Antibody variants against an OmpR/PhoB-type domain

The target is an OmpR/PhoB-type domain-containing protein from the Terrabacteria group. Its site is a largely helical surface, with a hydrophobic patch bordered by acidic and basic side chains.

Target sequence: MFRPEELLARIRVALRRNISEQSLDQAQPIFVNGNLQIDYLANTVFVHGKEVHLTPIEYKLLVVLSKHVGKVLTHNFLLKEVWQTVLQSDVPSLRVFMATLRKKIEEDPANPKYIQTHIRVGYRMLRHVEEE

Starting antibody Fv: VH: EVQLVQSGAEVKKPGESLKISCKGSGYTSTFPPIGWVRQMPGKGLEWMGIIFPDYGEIRYSPSFQGQVTISADKSITTAYLQWSSLKASDTAMYYCARYNGSNPTVSLDLWGQGTLVTVSS VL: DIVMTQTPLSSPVTLGQPASISCRSSQSLLSPEEYELLSWLQQRPGQPPRLLIYEASNRASGVPDRFSGSGAGTDFTLKISRVEAEDVGVYYCMQTKDFPYTFGGGTKVEIK

The two are predicted to dock like this:
């Protein structure tokens, strides 16, 4: 993995780029949203600068959400992107994995700041401003 | 119709290994998550862990982490519970149960008949 | 771990009379998706457990309507409106909000 100073340098480069958020998200190896950071090349996740271990499914879910910050992603969209399936029988498993993901990245999983539930529709990652 | 059929009762000595099975029948396209539950003689139910075979994920109860191995073979829709070295305290009834995706989360709506494991010298 | 506490431990009931079983959790079982992640199981003598109620109040397929579940948050109740001989057994609540999933200690229903 990266040494801490190398990670910080990569984050500073990403933050200095004056590119649209959509274009930046597609081009960058590093995602930053508040205290959540994802290194897409290394498949590593940091919360408050501390590495968090995600299972492969948890990581895939987080990546798909991070690529669409601010957009409500339906249950069927998430199932298709992560598992190449749209079976309604898989929606309850999606809820289980979202719960375990929130437990690893949210300060209070009962009141999530990053992953919002849209009841009966799907999930959305919220954008956070660090100065707030 | 989906059924869960478990392997037969076992009588073992301490220190022996054991692998018991839970075979699903009637599956057409997916292998649902399978949970394992222990019931010691005269006692209540204890959740041991769950496997999500189609997702490649396993979760153990902390009380059973490192004590048993949960696995599955998707090609024959069979889940397994395994001990490398049995103890007398492993004497219990072991159930497998299915998580059915037709309701929100884990409901354990279909149960196997149970496998009685007796470990005595 | 979420601790599940059931009361009473034993419920001897006259045939045809109601029974009520309480389950209390150490944490709210309400998910962010607004489901109450509480199930009730029945285990008749010599048989595997059987799902009765899921999501606190929904009857599983084939469960008679004399069984009803209610409650929210940390307090849940299973009621049997008219106990029949076939209802003898042990009833468990189970939470599926957080790993490890946990059961209550069980309530024995028997005919007196």

Residues are numbered sequentially along each chain, not by an antibody scheme. All structures and outcomes are computed rather than measured, and reflect how a structure prediction model rates each variant's interface. Each candidate is made from, and compared with, the best design so far, called the incumbent.

1. Problem: How does heavy-chain E57S compare with the starting design? Solution: It ranks far lower. Heavy-chain Glu57, in CDR-H2, hydrogen-bonds to target Thr55 and lies against that residue, Ile57 and Phe97. With serine, the model cannot place the antibody reliably. The shorter, uncharged side chain probably lacks the reach to keep these contacts.

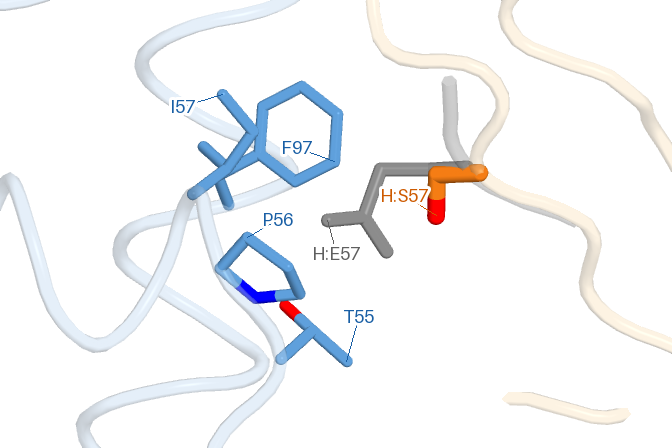
Heavy-chain E57S is overlaid on the earlier pose, with the old side chain gray, the new one orange and target Thr55, Ile57 and Phe97 blue. Each close-up shows one of several predicted models, with close polar atoms joined by dashes; a bond that most other predictions lack is treated as absent in the text.

2. Problem: What does heavy-chain G101T/V106L do? Solution: It scores far above the start and becomes the incumbent. In CDR-H3, Gly101 only grazes target Gln88, Ser89 and Pro92, while Val106 just reaches target Val96. The new threonine rests against target Asp90, and the leucine covers Pro92 and Val96. Heavy-chain Tyr99 loses its contacts with target Pro92, and light-chain Tyr35 its packing against target Arg95. Larger side chains seem to fill the space better, though neither mutation can be credited alone.

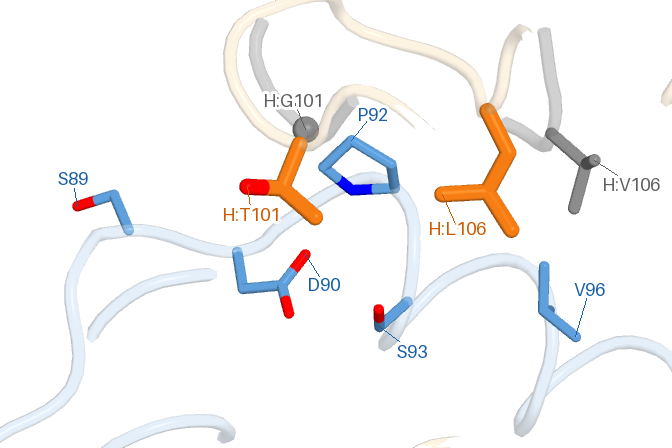
Heavy-chain G101T/V106L is shown with target Ser89, Asp90, Pro92 and Val96.

3. Problem: Where does heavy-chain Y55I rank? Solution: It comes out far behind in the prediction. Heavy-chain Tyr55, in CDR-H2, nestles among target Trp83, Asp90, Ser93 and Phe97 and hydrogen-bonds to Asp90. The isoleucine variant has no dependable pose. Isoleucine is hydrophobic, but its short, branched shape is probably a poor substitute for a broad, flat ring.

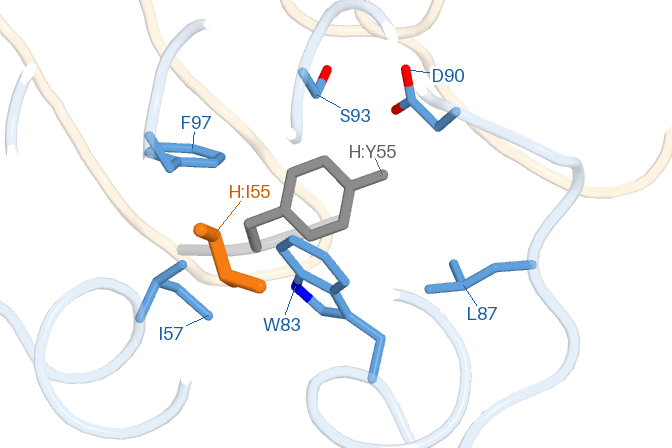
Heavy-chain Y55I is overlaid on the earlier pose beside target Trp83, Asp90, Ser93 and Phe97.

4. Problem: How does heavy-chain S29T/Y55L fare? Solution: The pair scores far below the incumbent. Heavy-chain Ser29, in CDR-H1, has no lasting contact with the target, whereas replacing Tyr55 removes the ring next to target Trp83 and Phe97. No convincing complex emerges. The lost ring is the likelier cause, although the two mutations are not separated.

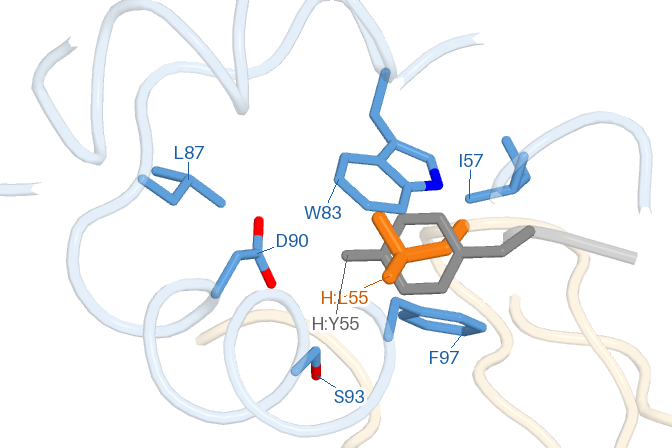
Heavy-chain Y55L appears with target Trp83, Asp90, Ser93 and Phe97.

5. Problem: What follows from heavy-chain R59E with light-chain D98L? Solution: This candidate ranks much lower. Heavy-chain Arg59, in CDR-H2, forms a salt bridge with target Glu58, and light-chain Asp98, in CDR-L3, brushes target Lys103. After the mutations, the antibody's placement is uncertain. Putting one glutamate opposite another plausibly causes repulsion, and removing an acid near the lysine may add to the cost.

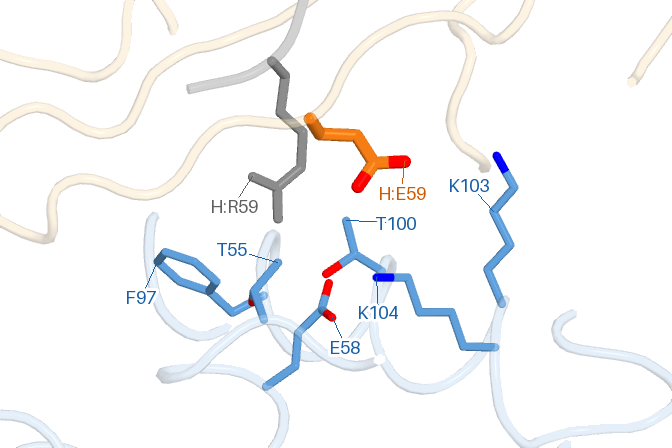
Heavy-chain R59E is shown with target Thr55, Glu58, Phe97 and Thr100.

6. Problem: How does heavy-chain Y55S with light-chain Y101A compare? Solution: It falls far behind in the prediction. Serine keeps a hydroxyl but is probably too short to reproduce the tyrosine's packing or its hydrogen bond to target Asp90. Light-chain Tyr101, in CDR-L3, only skims target Val96, though it could also support the neighboring loops. With no reliable pose, the share of each mutation remains unclear.

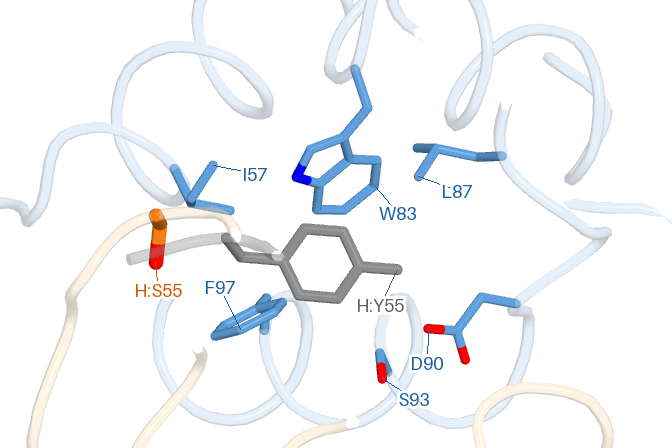
Heavy-chain Y55S is overlaid on the earlier pose near target Trp83, Asp90 and Phe97.

7. Problem: What happens with heavy-chain T30P and light-chain P32L? Solution: The candidate ranks higher, and both mutations carry forward. In CDR-L1, light-chain Pro32 lies against target Arg102; leucine keeps that contact and extends to target Pro112. Heavy-chain position 30 makes no steady contact before or after. The added nonpolar packing is a plausible explanation, but proline might also help by stiffening CDR-H1.

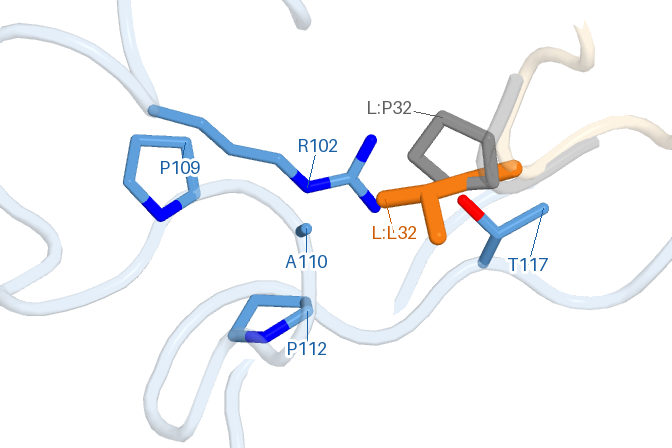
Light-chain P32L appears with target Arg102, Pro109, Ala110 and Pro112.

8. Problem: Where does heavy-chain N103Y with light-chain E34W land? Solution: It scores far below the incumbent. Heavy-chain Asn103, in CDR-H3, lightly touches target Pro92, and light-chain Glu34, in CDR-L1, rests on target Ile119. With bulky aromatics at both positions, the model finds no trustworthy arrangement. Crowding is possible, but the contacts do not establish a cause.

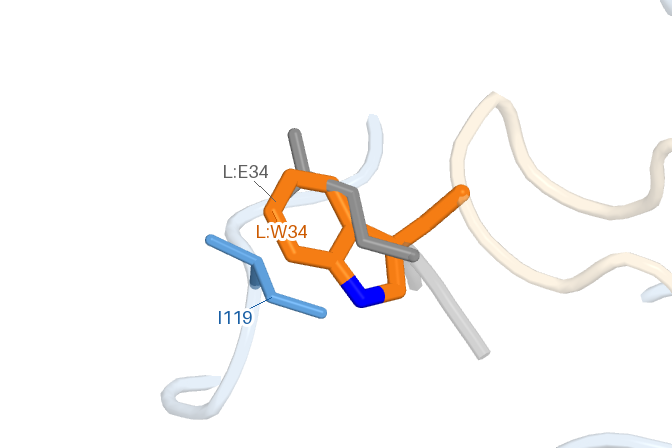
Light-chain E34W is shown beside target Ile119.

9. Problem: What is the effect of heavy-chain R59K with light-chain L37S? Solution: The pair ranks far lower. In the incumbent, heavy-chain Arg59 pairs with target Glu58, and light-chain Leu37, in CDR-L1, leans on target Arg95. The candidate cannot be placed with confidence. Lysine keeps the charge but changes the reach and hydrogen-bonding geometry, while serine removes nonpolar surface; either could matter.

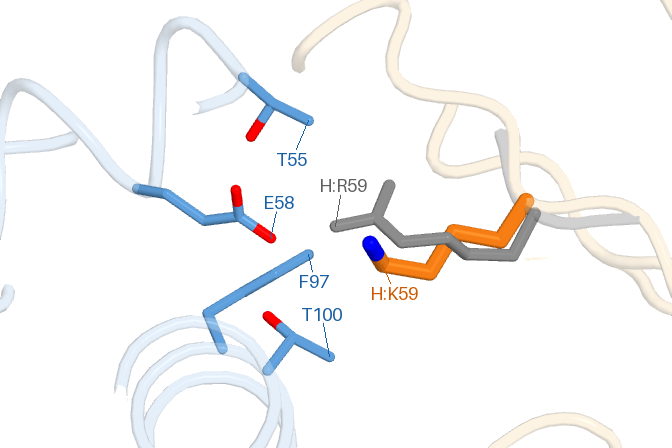
Heavy-chain R59K is overlaid on the earlier pose with target Thr55, Glu58, Phe97 and Thr100.

10. Problem: How does heavy-chain Y55F fare? Solution: It ranks about level, so the incumbent stays. Phenylalanine gives up the hydrogen bond to target Asp90 but still lies against Asp90, Ser93 and Phe97, exchanging Trp83 and Val86 for Ile57 and Leu79. Heavy-chain Thr101 shifts from target Asp90 to Ser89, and heavy-chain Asp54 comes close to the like-charged Asp90. Set beside the isoleucine result, this suggests that the ring matters more than the hydroxyl.

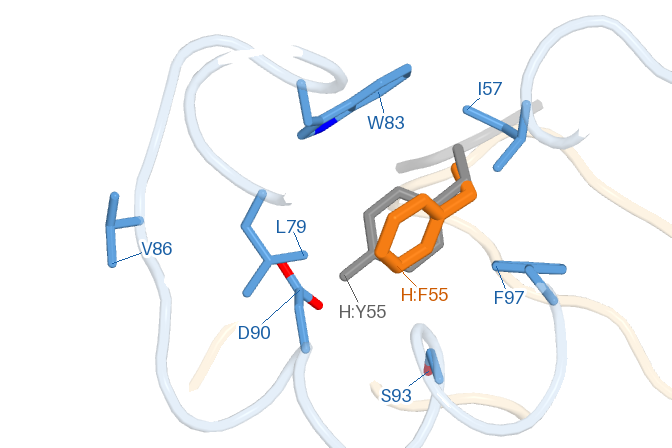
Heavy-chain Y55F appears among target Ile57, Leu79, Trp83, Asp90 and Phe97.

11. Problem: What comes of heavy-chain R59G with light-chain Y35L? Solution: It comes out behind in the prediction. Glycine loses the salt bridge to target Glu58, while light-chain Leu35, in CDR-L1, settles against target Arg95, which the tyrosine only grazes. Heavy-chain Phe52 gains contact with target Val96, light-chain Phe99 makes a backbone hydrogen bond to target Lys103, and heavy-chain Thr101 moves from target Asp90 to Ser89. These gains apparently do not repay the missing charge pair.

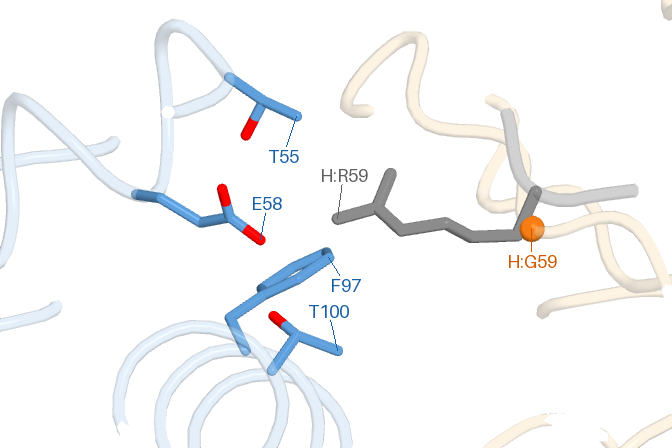
Heavy-chain R59G is shown with target Thr55, Glu58, Phe97 and Thr100.

12. Problem: Where does heavy-chain Y55S with light-chain L32H rank? Solution: Far lower than the incumbent. The candidate loses the ring beside target Trp83 and Phe97, and a more polar histidine replaces the leucine that meets target Arg102 and Pro112. Its pose is unresolved. The result fits the other non-aromatic replacements of heavy-chain Tyr55, so it says little about histidine itself.

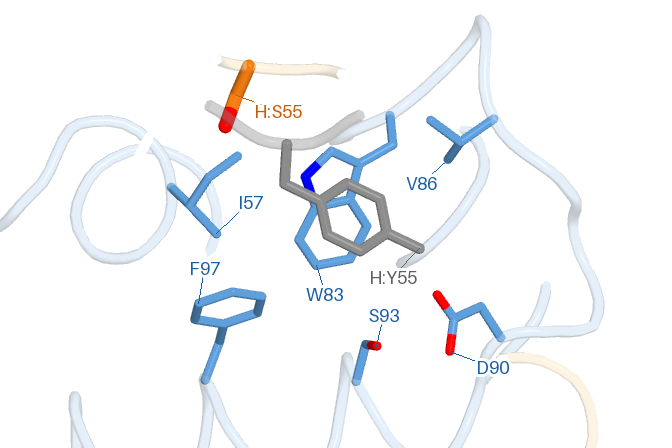
Heavy-chain Y55S is overlaid on the earlier pose beside target Trp83, Val86, Asp90 and Phe97.

13. Problem: What does heavy-chain F52L do? Solution: It scores far below the incumbent. Heavy-chain Phe52, in CDR-H2, sits against target Phe97, and leucine leaves the model without a credible complex. Since this lone mutation preserves hydrophobicity, the size and flat face of the ring are probably what suit the position.

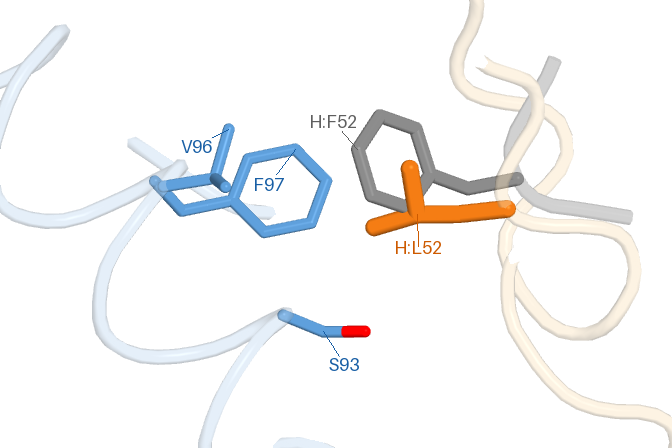
Heavy-chain F52L appears with target Ser93, Val96 and Phe97.

14. Problem: How does heavy-chain E57Q/T101S compare? Solution: It ranks lower. Glutamine keeps the packing against target Thr55, Ile57 and Phe97 but loses the hydrogen bonds to Thr55 and the Ile57 backbone. The salt bridge from heavy-chain Arg59 to target Glu58 also disappears. Heavy-chain Ser101 leaves target Asp90 and hydrogen-bonds to the Ser89 backbone, while heavy-chain Leu106 picks up target Val96. The weakened polar network around CDR-H2 is the likelier cost, though the serine may contribute.

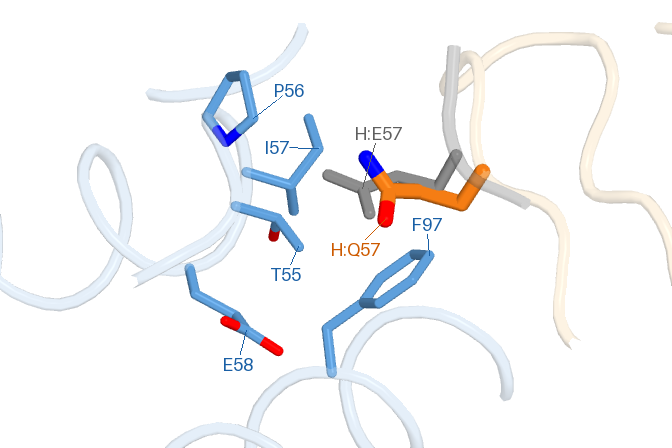
Heavy-chain E57Q is shown with target Thr55, Ile57, Glu58 and Phe97.

15. Problem: What happens with heavy-chain L106E and light-chain L32M? Solution: The pair comes out far behind in the prediction. Glutamate retains contact with target Pro92, adds Val96 and forms a salt bridge with Arg95; methionine adds target Ala110 to Arg102 and Pro112. Light-chain Thr96 gains a backbone hydrogen bond to target Arg95 as heavy-chain Pro104 loses one. Heavy-chain Thr101 also leaves target Asp90, and light-chain Glu33 loses its hydrogen bond to target Thr117. These exchanges do not explain so large a drop, although partly burying a charge against nonpolar residues may be costly.

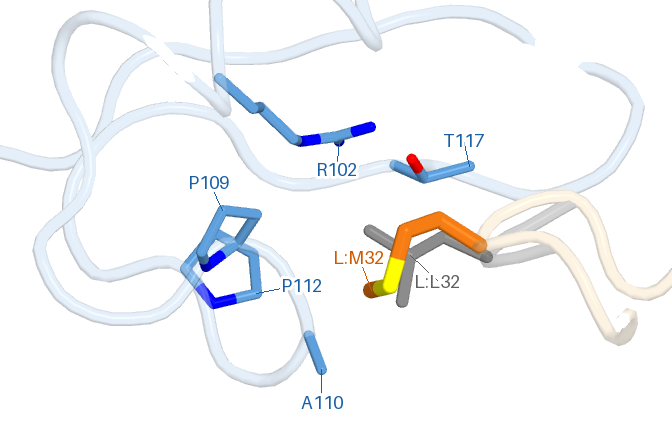
Light-chain L32M appears with target Arg102, Ala110, Pro112 and Thr117.

16. Problem: How does heavy-chain D54K fare? Solution: It scores above the incumbent and replaces it. Heavy-chain Asp54, in CDR-H2, merely brushes target Val86, whereas lysine forms a salt bridge with target Asp90. Heavy-chain Thr101 moves from that aspartate to target Ser89, heavy-chain Leu106 gains target Val96, and light-chain Glu33 loses its packing against target Tyr123. A long, positive side chain appears to complement this acidic spot better than another acid.

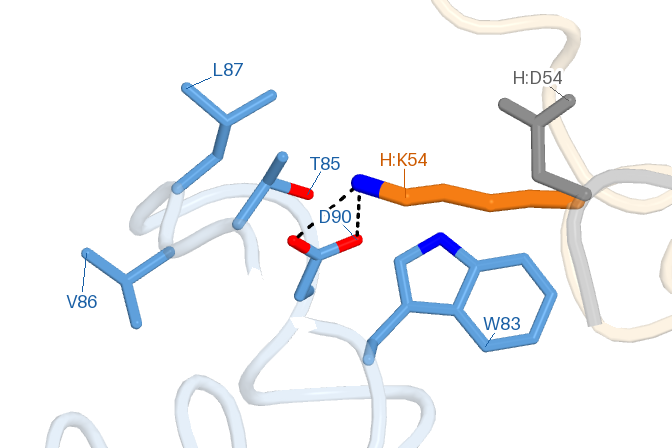
Heavy-chain D54K is shown with target Trp83, Val86, Leu87 and Asp90.

The best design overall carries heavy-chain T30P/D54K/G101T/V106L and light-chain P32L. It ranks far higher than the start, and its interface is predicted with confidence.

Final antibody Fv: VH: EVQLVQSGAEVKKPGESLKISCKGSGYTSPFPPIGWVRQMPGKGLEWMGIIFPKYGEIRYSPSFQGQVTISADKSITTAYLQWSSLKASDTAMYYCARYNTSNPTLSLDLWGQGTLVTVSS VL: DIVMTQTPLSSPVTLGQPASISCRSSQSLLSLEEYELLSWLQQRPGQPPRLLIYEASNRASGVPDRFSGSGAGTDFTLKISRVEAEDVGVYYCMQTKDFPYTFGGGTKVEIK

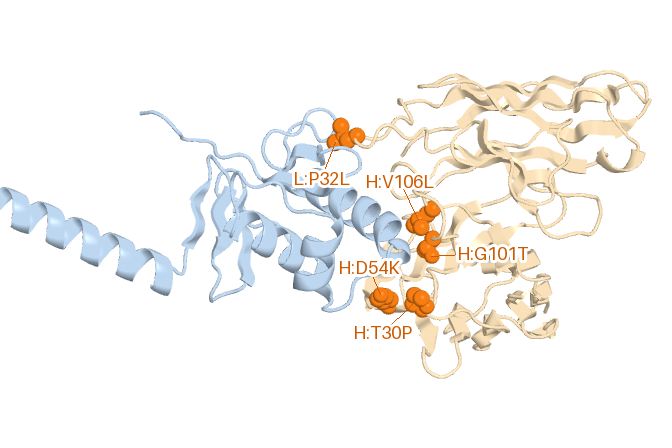
The final complex is shown with the target pale blue, the antibody pale orange and the side chains that differ from the start as orange spheres.

Against this target, the predictions favor aromatic rings at heavy-chain positions 52 and 55, both meeting target Phe97; tyrosine and phenylalanine serve about equally at 55. Around them, the preferred heavy-chain residues are charged: Glu57 to hydrogen-bond with target Thr55 and the Ile57 backbone, Lys54 to pair with target Asp90, and Arg59 to pair with target Glu58. The case for arginine rests on paired mutations only.

The predictions also favor fuller packing, again judging from paired mutations: heavy-chain Thr101 against target Ser89, heavy-chain Leu106 over target Pro92 and Val96, and light-chain Leu32 against target Arg102 and Pro112. The modelled interface is completed by heavy-chain Pro30 on target Leu87, light-chain Glu33 at target Arg95, Thr117 and Tyr123, light-chain Glu34 on target Ile119, and light-chain Phe99 on target Val96 and Thr100.

They weigh most clearly against removing either CDR-H2 ring or shortening heavy-chain Glu57 to serine. More tentatively, they disfavor replacing heavy-chain Arg59, placing an acid at heavy-chain 106, or introducing bulky aromatics together at heavy-chain 103 and light-chain 34.